# Fitting a nanobody to a helix and strand of Lrp

This site on Lrp, the bacterial leucine-responsive regulatory protein, posed a problem of mixed chemistry. A helix placed an arginine and a glutamate beside a pair of leucines, so a binder had to accommodate both charges while covering a hydrophobic patch. Next to it, a strand offered backbone hydrogen bonds and more arginines.

Target sequence: MDKIDLQILQILQKKARIPNVEVARTIGMAPSAVLERIKKLEASGVIQGYEVRLNADMFHRAMVAFIEITVSDPVDFPEIGDALAAIDQVQEVHYLAGQDCLMIKLRVKDNRELESLLLTRINNIQAVSSTRTRIALSTFKESAKIAIDITS

Starting nanobody (VHH): EVQLLESGGGEVQPGGSLRLSCAASGFTSDNSYMSWYRQAPGKQREWVSTISYDGDIKYAESVKGRFTISRDNAKNTLYLQMSSLRAEDTAVYYCAKLIPDLEDGELHIHPYWGQGTLVTVKP

Predicted complex (target, then binder):
Amino acid sequence: MDKIDLQILQILQKKARIPNVEVARTIGMAPSAVLERIKKLEASGVIQGYEVRLNADMFHRAMVAFIEITVSDPVDFPEIGDALAAIDQVQEVHYLAGQDCLMIKLRVKDNRELESLLLTRINNIQAVSSTRTRIALSTFKESAKIAIDITS
Amino acid sequence: EVQLLESGGGEVQPGGSLRLSCAASGFTSDNSYMSWYRQAPGKQREWVSTISYDGDIKYAESVKGRFTISRDNAKNTLYLQMSSLRAEDTAVYYCAKLIPDLEDGELHIHPYWGQGTLVTVKP
């Protein structure tokens, strides 16, 4: 992966639906050469996919919550992680170092939906011994962008 | 010592009825969710029904209209009246008391489980 590939990736993280001709103009290449590089980045798995960013308020899912999930046996983490990842409202599932817990980030409409998920989807998982929920009052930054250092 | 003890399970024919009971003892909190869960052989445990302290009641879609959850606060007993039973209702039924604890703006939920009672609906 060379410096040109890194420049293309920086542009795509800023505006993924940018036309190839505009990317080509920005970096000084032919549009067909840009397309070929993007196809190789996709085939190699450097580009894992494309997503649209939606305004959660327009879908009444503005509440962000973080749930720390304590399990009775760490051997169950992969199965529990998969079960949590299957919940549509859950955006992230992480096994945290130094603790025998999973941390999930989820987006819900309100406290009633949060309660429902806790009762019907999370606490029904047999290995879950307790949960600890924190609700975000404000979100100052929420981004999946990867910092790219072209000079290295 | 906190305990939940289920009873009332047994064998029943399709279309039959059973009433499950769960006696709670040793708890000091009134602010809880009382729930029924079930686990069929070889399957994951699934939620069936919940009654909250304020009397709000919820059912899984698979049991709506057939099961009725209720509570006798004087006896500290949770009930599940099951009717129109089907083969897929065969499972070990668990009583659960989920105690919320609000500390420094964080919601902690502590589940307590009974040992279960078996319900078998004959094919």

All structures and binding effects here were computed, and none has been tested by experiment. Numbering is sequential along each chain rather than by an antibody scheme.

In the starting model, the binder's Y33, T50 and K58 addressed E115 and L119 on the target helix. Framework residues Y37, R45 and W47 met the end of that helix and the following loop. CDR3 ran along the target strand, the backbones of its L107 and I109 pairing with target T133 and T131.

## The charged flanks and the paired strand

S52K+H108E came out ahead of the starting design in the prediction and became the incumbent, the design on which further mutations were made. In CDR2, S52 had lacked a steady partner, whereas lysine reached target E115 and formed a salt bridge. In CDR3, glutamate kept the histidine's packing against target R132 and added another salt bridge. Charge pairing probably helped, though neither mutation was tested alone.

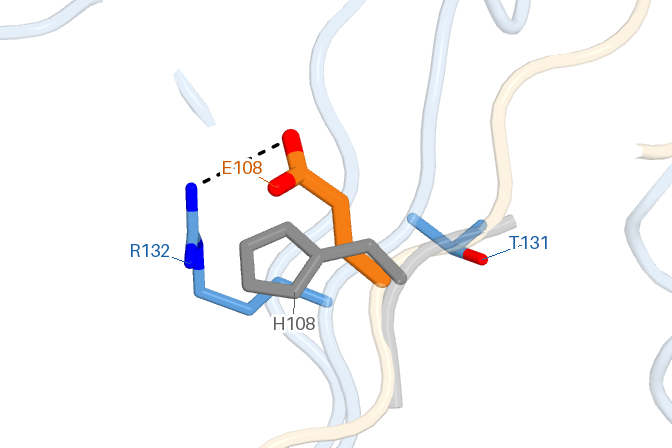
H108E beside target T131 and R132, with the old side chain gray, the new one orange and target residues blue. Each close-up shows one of several predicted models, with close polar atoms joined by dashes; the text follows the consensus of the predictions, so the two can differ.

K58R+L107I scored level with the incumbent and was not kept. Arginine at CDR2 position 58 preserved the bridge to target E115 but pressed against the like-charged R112. Binder D56 gained a bridge to R112 while binder E108 lost its packing on R132, so gains and losses may have cancelled. Isoleucine retained the backbone bond to target T133.

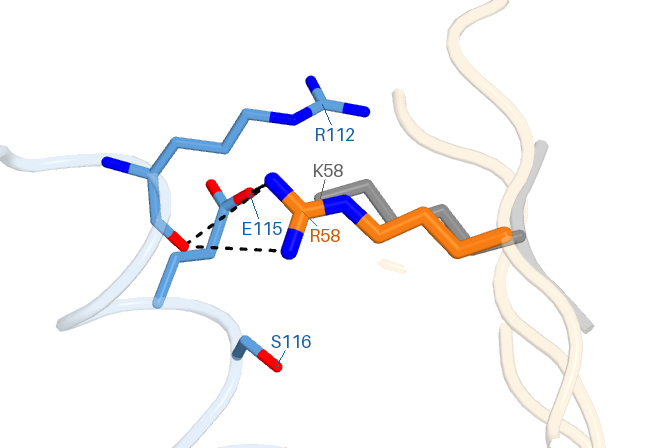
K58R with target R112, E115 and S116.

K58L+E108D was a far poorer predicted binder. It removed the lysine that had paired with target E115 and shortened the acid that had paired with R132. The variant could not be placed reliably on Lrp, which left its contacts unknown and the two mutations inseparable.

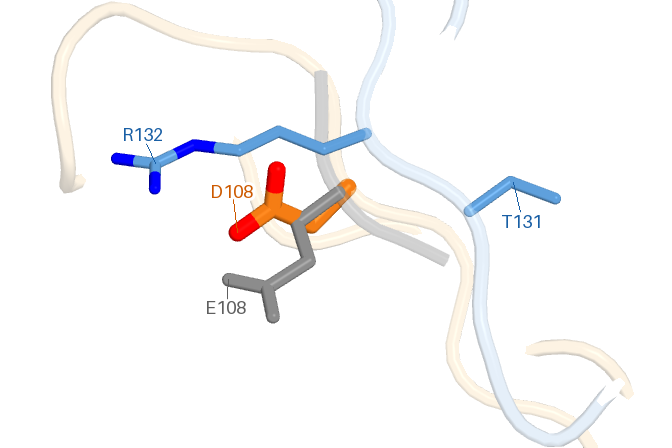
E108D with target T131 and R132.

With K58D+L107D, predicted binding was much weaker, and no trustworthy complex emerged. An acid in place of the lysine facing target E115 could have been repelled. Aspartate also tends to disfavor strand geometry, and may have unsettled the backbone pairing with target T133.

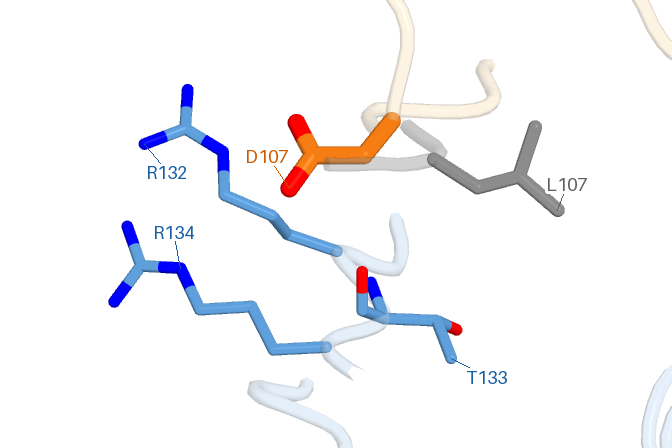
L107D with target R132, T133 and R134.

D56E+I109R scored far below the incumbent. Binder D56 had no steady contact, while I109 bonded to the backbone of target T131, near the hydrophobic L118. A charge in that setting seemed the likelier problem, but the binding mode was too uncertain to show it.

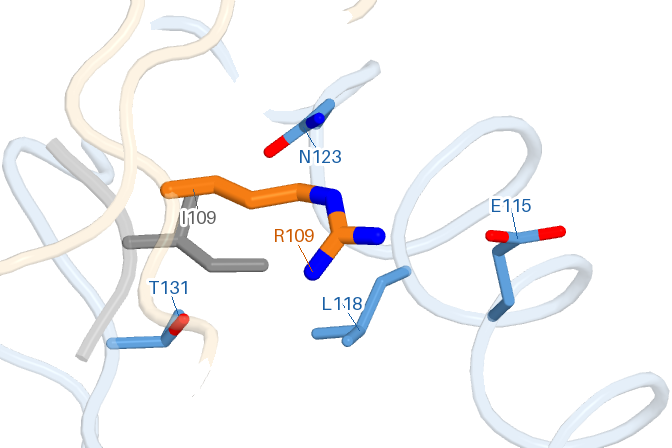
I109R with target E115, L118, N123 and T131.

H110R, on its own, gave stronger predicted binding and was carried forward. The CDR3 histidine had only grazed target S130, and arginine merely brushed S129 and S130. The gain belonged to this mutation, but such light contacts did not explain it.

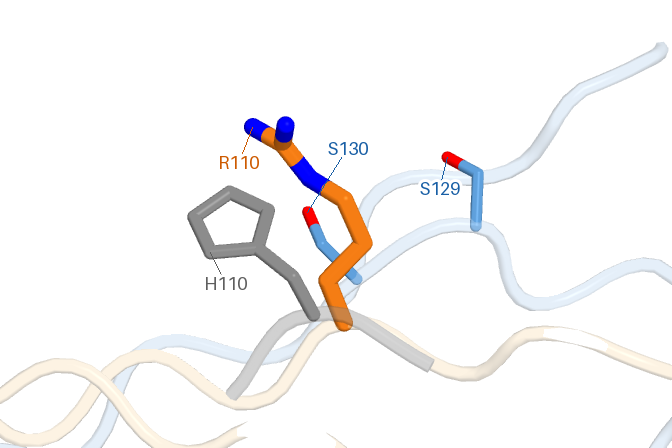
H110R with target S129 and S130.

## The helix face and the polar rim

T50D+L107S fell far behind in the prediction, without a dependable docked arrangement. T50 in CDR2 had rested against target L119, where a carboxylate would probably shed water without finding a partner. Serine replaced the leucine whose backbone bonded to target T133, and its share of the loss was unknown.

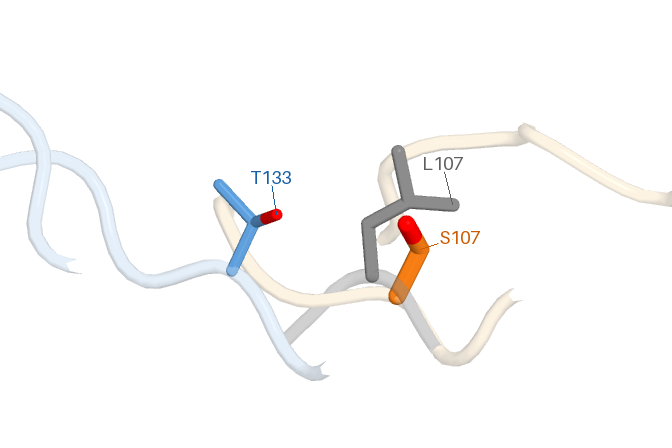
L107S with target T133.

Y33R+T50L was a much poorer predicted binder than the incumbent. Y33 in CDR1 had hydrogen-bonded to target E115 and lain against both E115 and L119, with T50 also touching L119. The new complex was too uncertain to read, but replacing both residues plausibly spoiled the fit around that leucine.

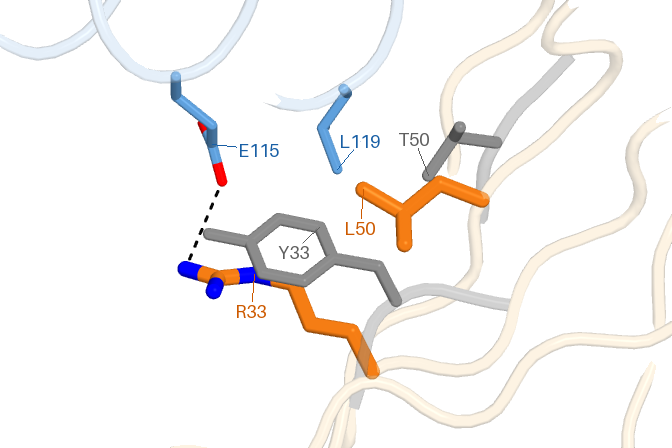
Y33R+T50L with target E115 and L119.

E106S+E108H left predicted binding about the same, so the incumbent stayed. Serine gave up the salt bridges from binder E106 to target R132 and R134, yet still lay against both and hydrogen-bonded to R132. Binder E108 was by then only skimming the strand, and histidine made a hydrogen bond to target S130. Neutral polar contacts apparently could stand in for charge pairs here.

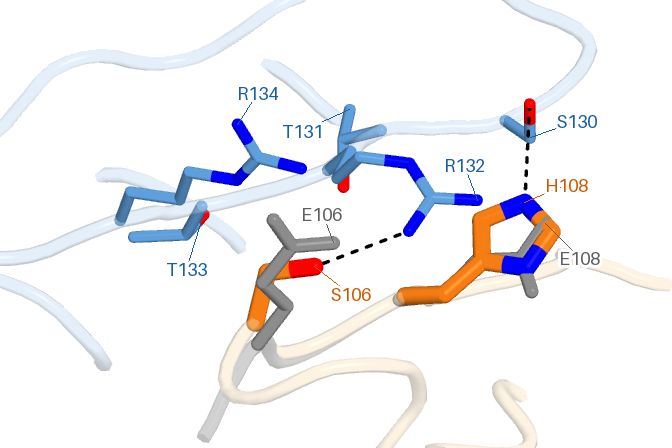
E106S+E108H along the target strand from S130 to R134.

Y53W+D56E scored above the incumbent and replaced it. Neither aromatic residue at CDR2 position 53 held a steady contact. At position 56, glutamate formed a salt bridge to target R112 that aspartate had lacked in the incumbent. The extra methylene plausibly supplied the reach, although a contribution from tryptophan could not be excluded.

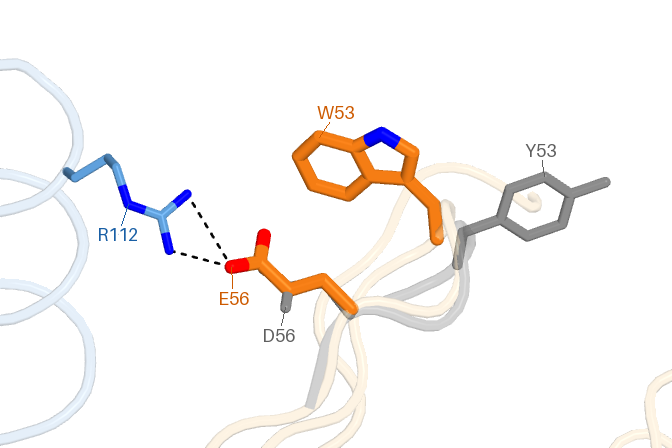
Y53W+D56E with target R112.

K58L+P100V was a better predicted binder, and both mutations were kept. Binder K58 had bridged to target E115 but also sat near the positive R112, whereas leucine only lightly touched E115 and L119. CDR3 position 100 had no lasting contact either way, and binder I109 gained packing against target L118.

With binder K52 and E56 serving the two helix charges, K58 may have become dispensable. The same leucine had fared very badly alongside E108D in an earlier background, so its companion mutation or its surroundings evidently mattered.

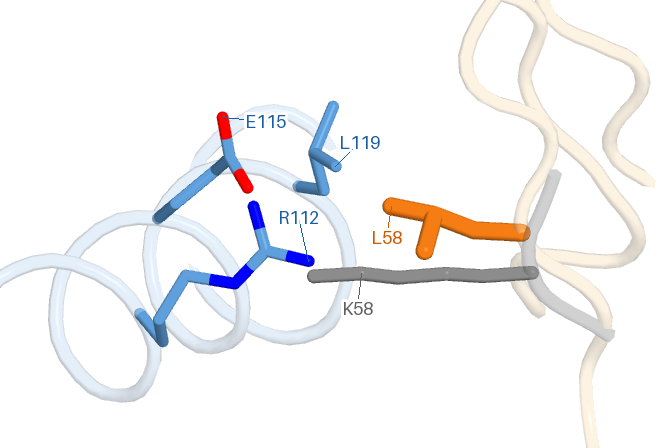
K58L with target R112, E115 and L119.

## Along the CDR3 backbone

L107E made no appreciable difference to predicted binding and was dropped. Glutamate formed the same backbone hydrogen bond to target T133 as leucine, suggesting that this position worked mainly through its main chain.

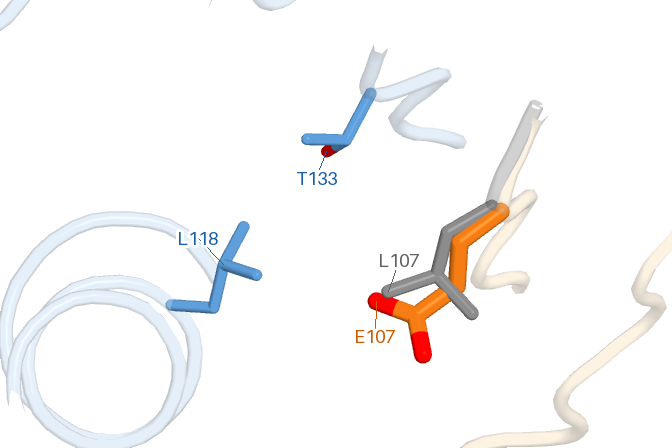
L107E with target L118 and T133.

G105P+I109Y came out far behind in the prediction. Proline lost the glycine's faint contact with target T133, while tyrosine retained both the packing on L118 and the backbone bond to T131. In the framework, Y37 gained contact with target N123 and R45 lost its hydrogen bond to Q126. These modest shifts hardly accounted for so large a drop; proline may have strained the loop, or tyrosine may have been too bulky.

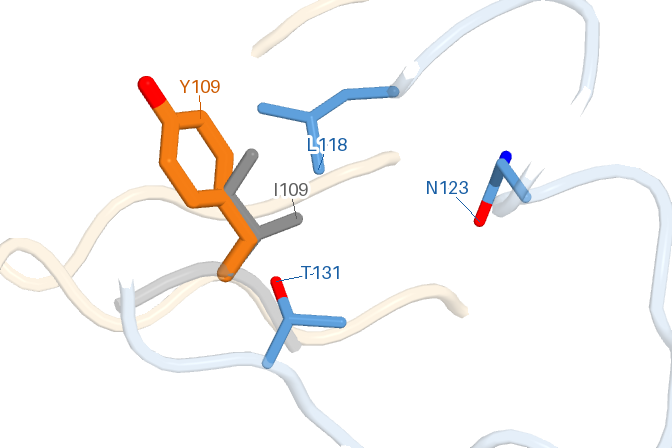
I109Y with target L118, N123 and T131.

I57L+I99V scored about even with the incumbent and was not adopted. These conservative swaps, in CDR2 and CDR3 respectively, involved residues with no steady hold on Lrp before or after.

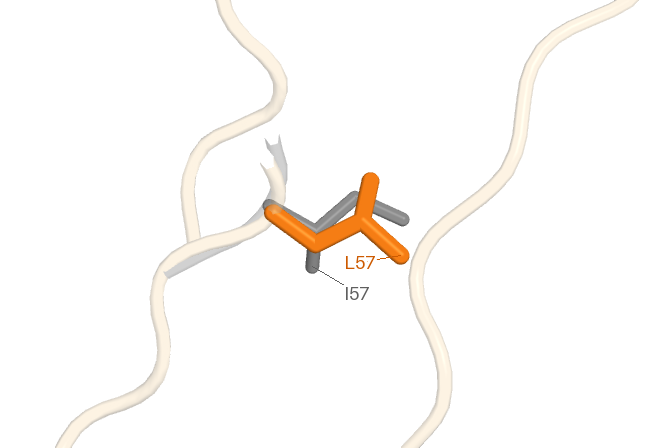
I57L, with no target residue near enough to be drawn.

For I99V+L107M, predicted binding was essentially unchanged, and the incumbent stood. Position 99 again found no steady partner, and methionine preserved the backbone bond to target T133, as isoleucine and glutamate had.

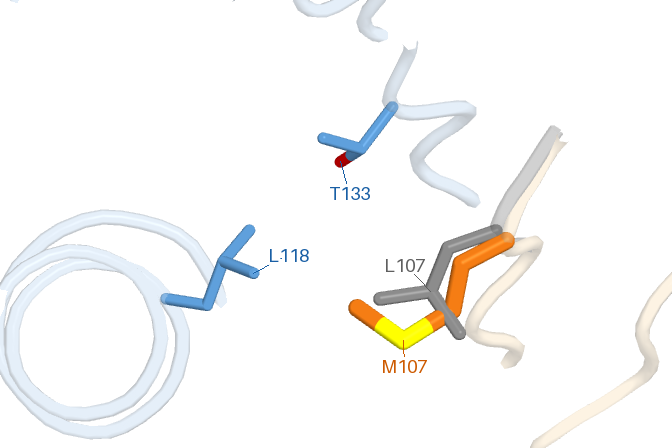
L107M with target L118 and T133.

## Around target E115 and L119

Y33R+L107I gave far weaker predicted binding. Arginine formed a salt bridge to target E115 but lacked the tyrosine's contact with L119. Binder W47 picked up L119, while K52 lost its packing on target E115 and I109 its packing on L118. Since L107I kept its backbone bond and had appeared in a neutral variant, Y33R was the likelier cause. A new charge pair apparently could not replace the aromatic ring.

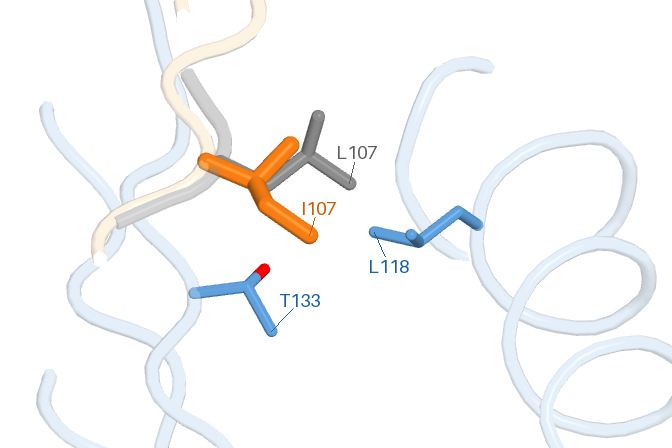
L107I with target L118 and T133.

T50F+K52D scored below the incumbent. Phenylalanine lay against target L119 as threonine had. Aspartate removed the positive charge near target R112, but exchanged the lysine's packing and salt bridge with E115 for a close approach of two acids. That repulsion offered the simplest explanation, leaving the effect of phenylalanine unresolved.

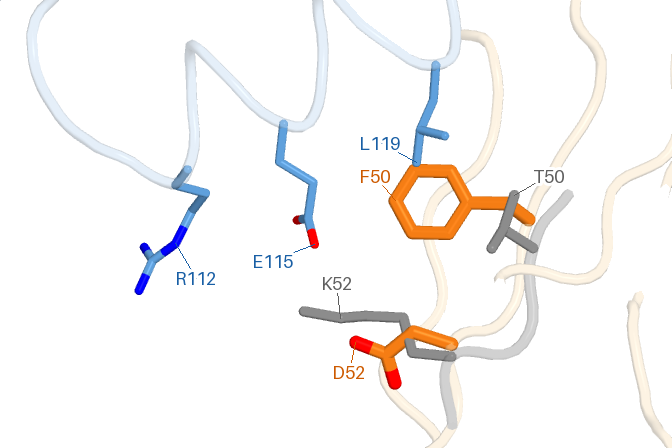
T50F+K52D with target R112, E115 and L119.

## The assembled interface

The best design carried S52K+Y53W+D56E+K58L+P100V+H108E+H110R. It was a far better predicted binder than the starting nanobody, and its interface was modelled with confidence.

Final sequence: EVQLLESGGGEVQPGGSLRLSCAASGFTSDNSYMSWYRQAPGKQREWVSTIKWDGEILYAESVKGRFTISRDNAKNTLYLQMSSLRAEDTAVYYCAKLIVDLEDGELEIRPYWGQGTLVTVKP

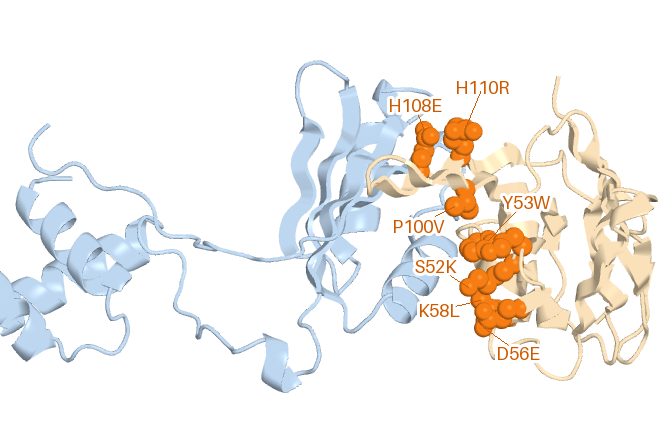
The whole final complex, with the target pale blue, the binder pale orange and side chains that differ from the start as orange spheres.

On the helix, the predictions favored a binder that served each charge with a long side chain, K52 for target E115 and E56 for target R112, while keeping the aromatic Y33 and small, neutral T50 against L119. In that setting, position 58 could be hydrophobic. Binder Y37, R45, W47 and L98 held the end of the helix and the adjoining loop, but were never varied.

On the strand, the predictions favored backbone pairing through binder positions 107 and 109, with an aliphatic I109 against target L118. Position 107 accepted several side chains, and positions 106 and 108 did about as well with a neutral polar pair as with acids. Arginine was preferred to histidine at 110, for no evident structural reason. The changes to avoid, all inferred from paired mutations, were acids facing target E115 or L119, loss of the binder's ring at 33, charge or bulk at 109, and possibly proline at 105.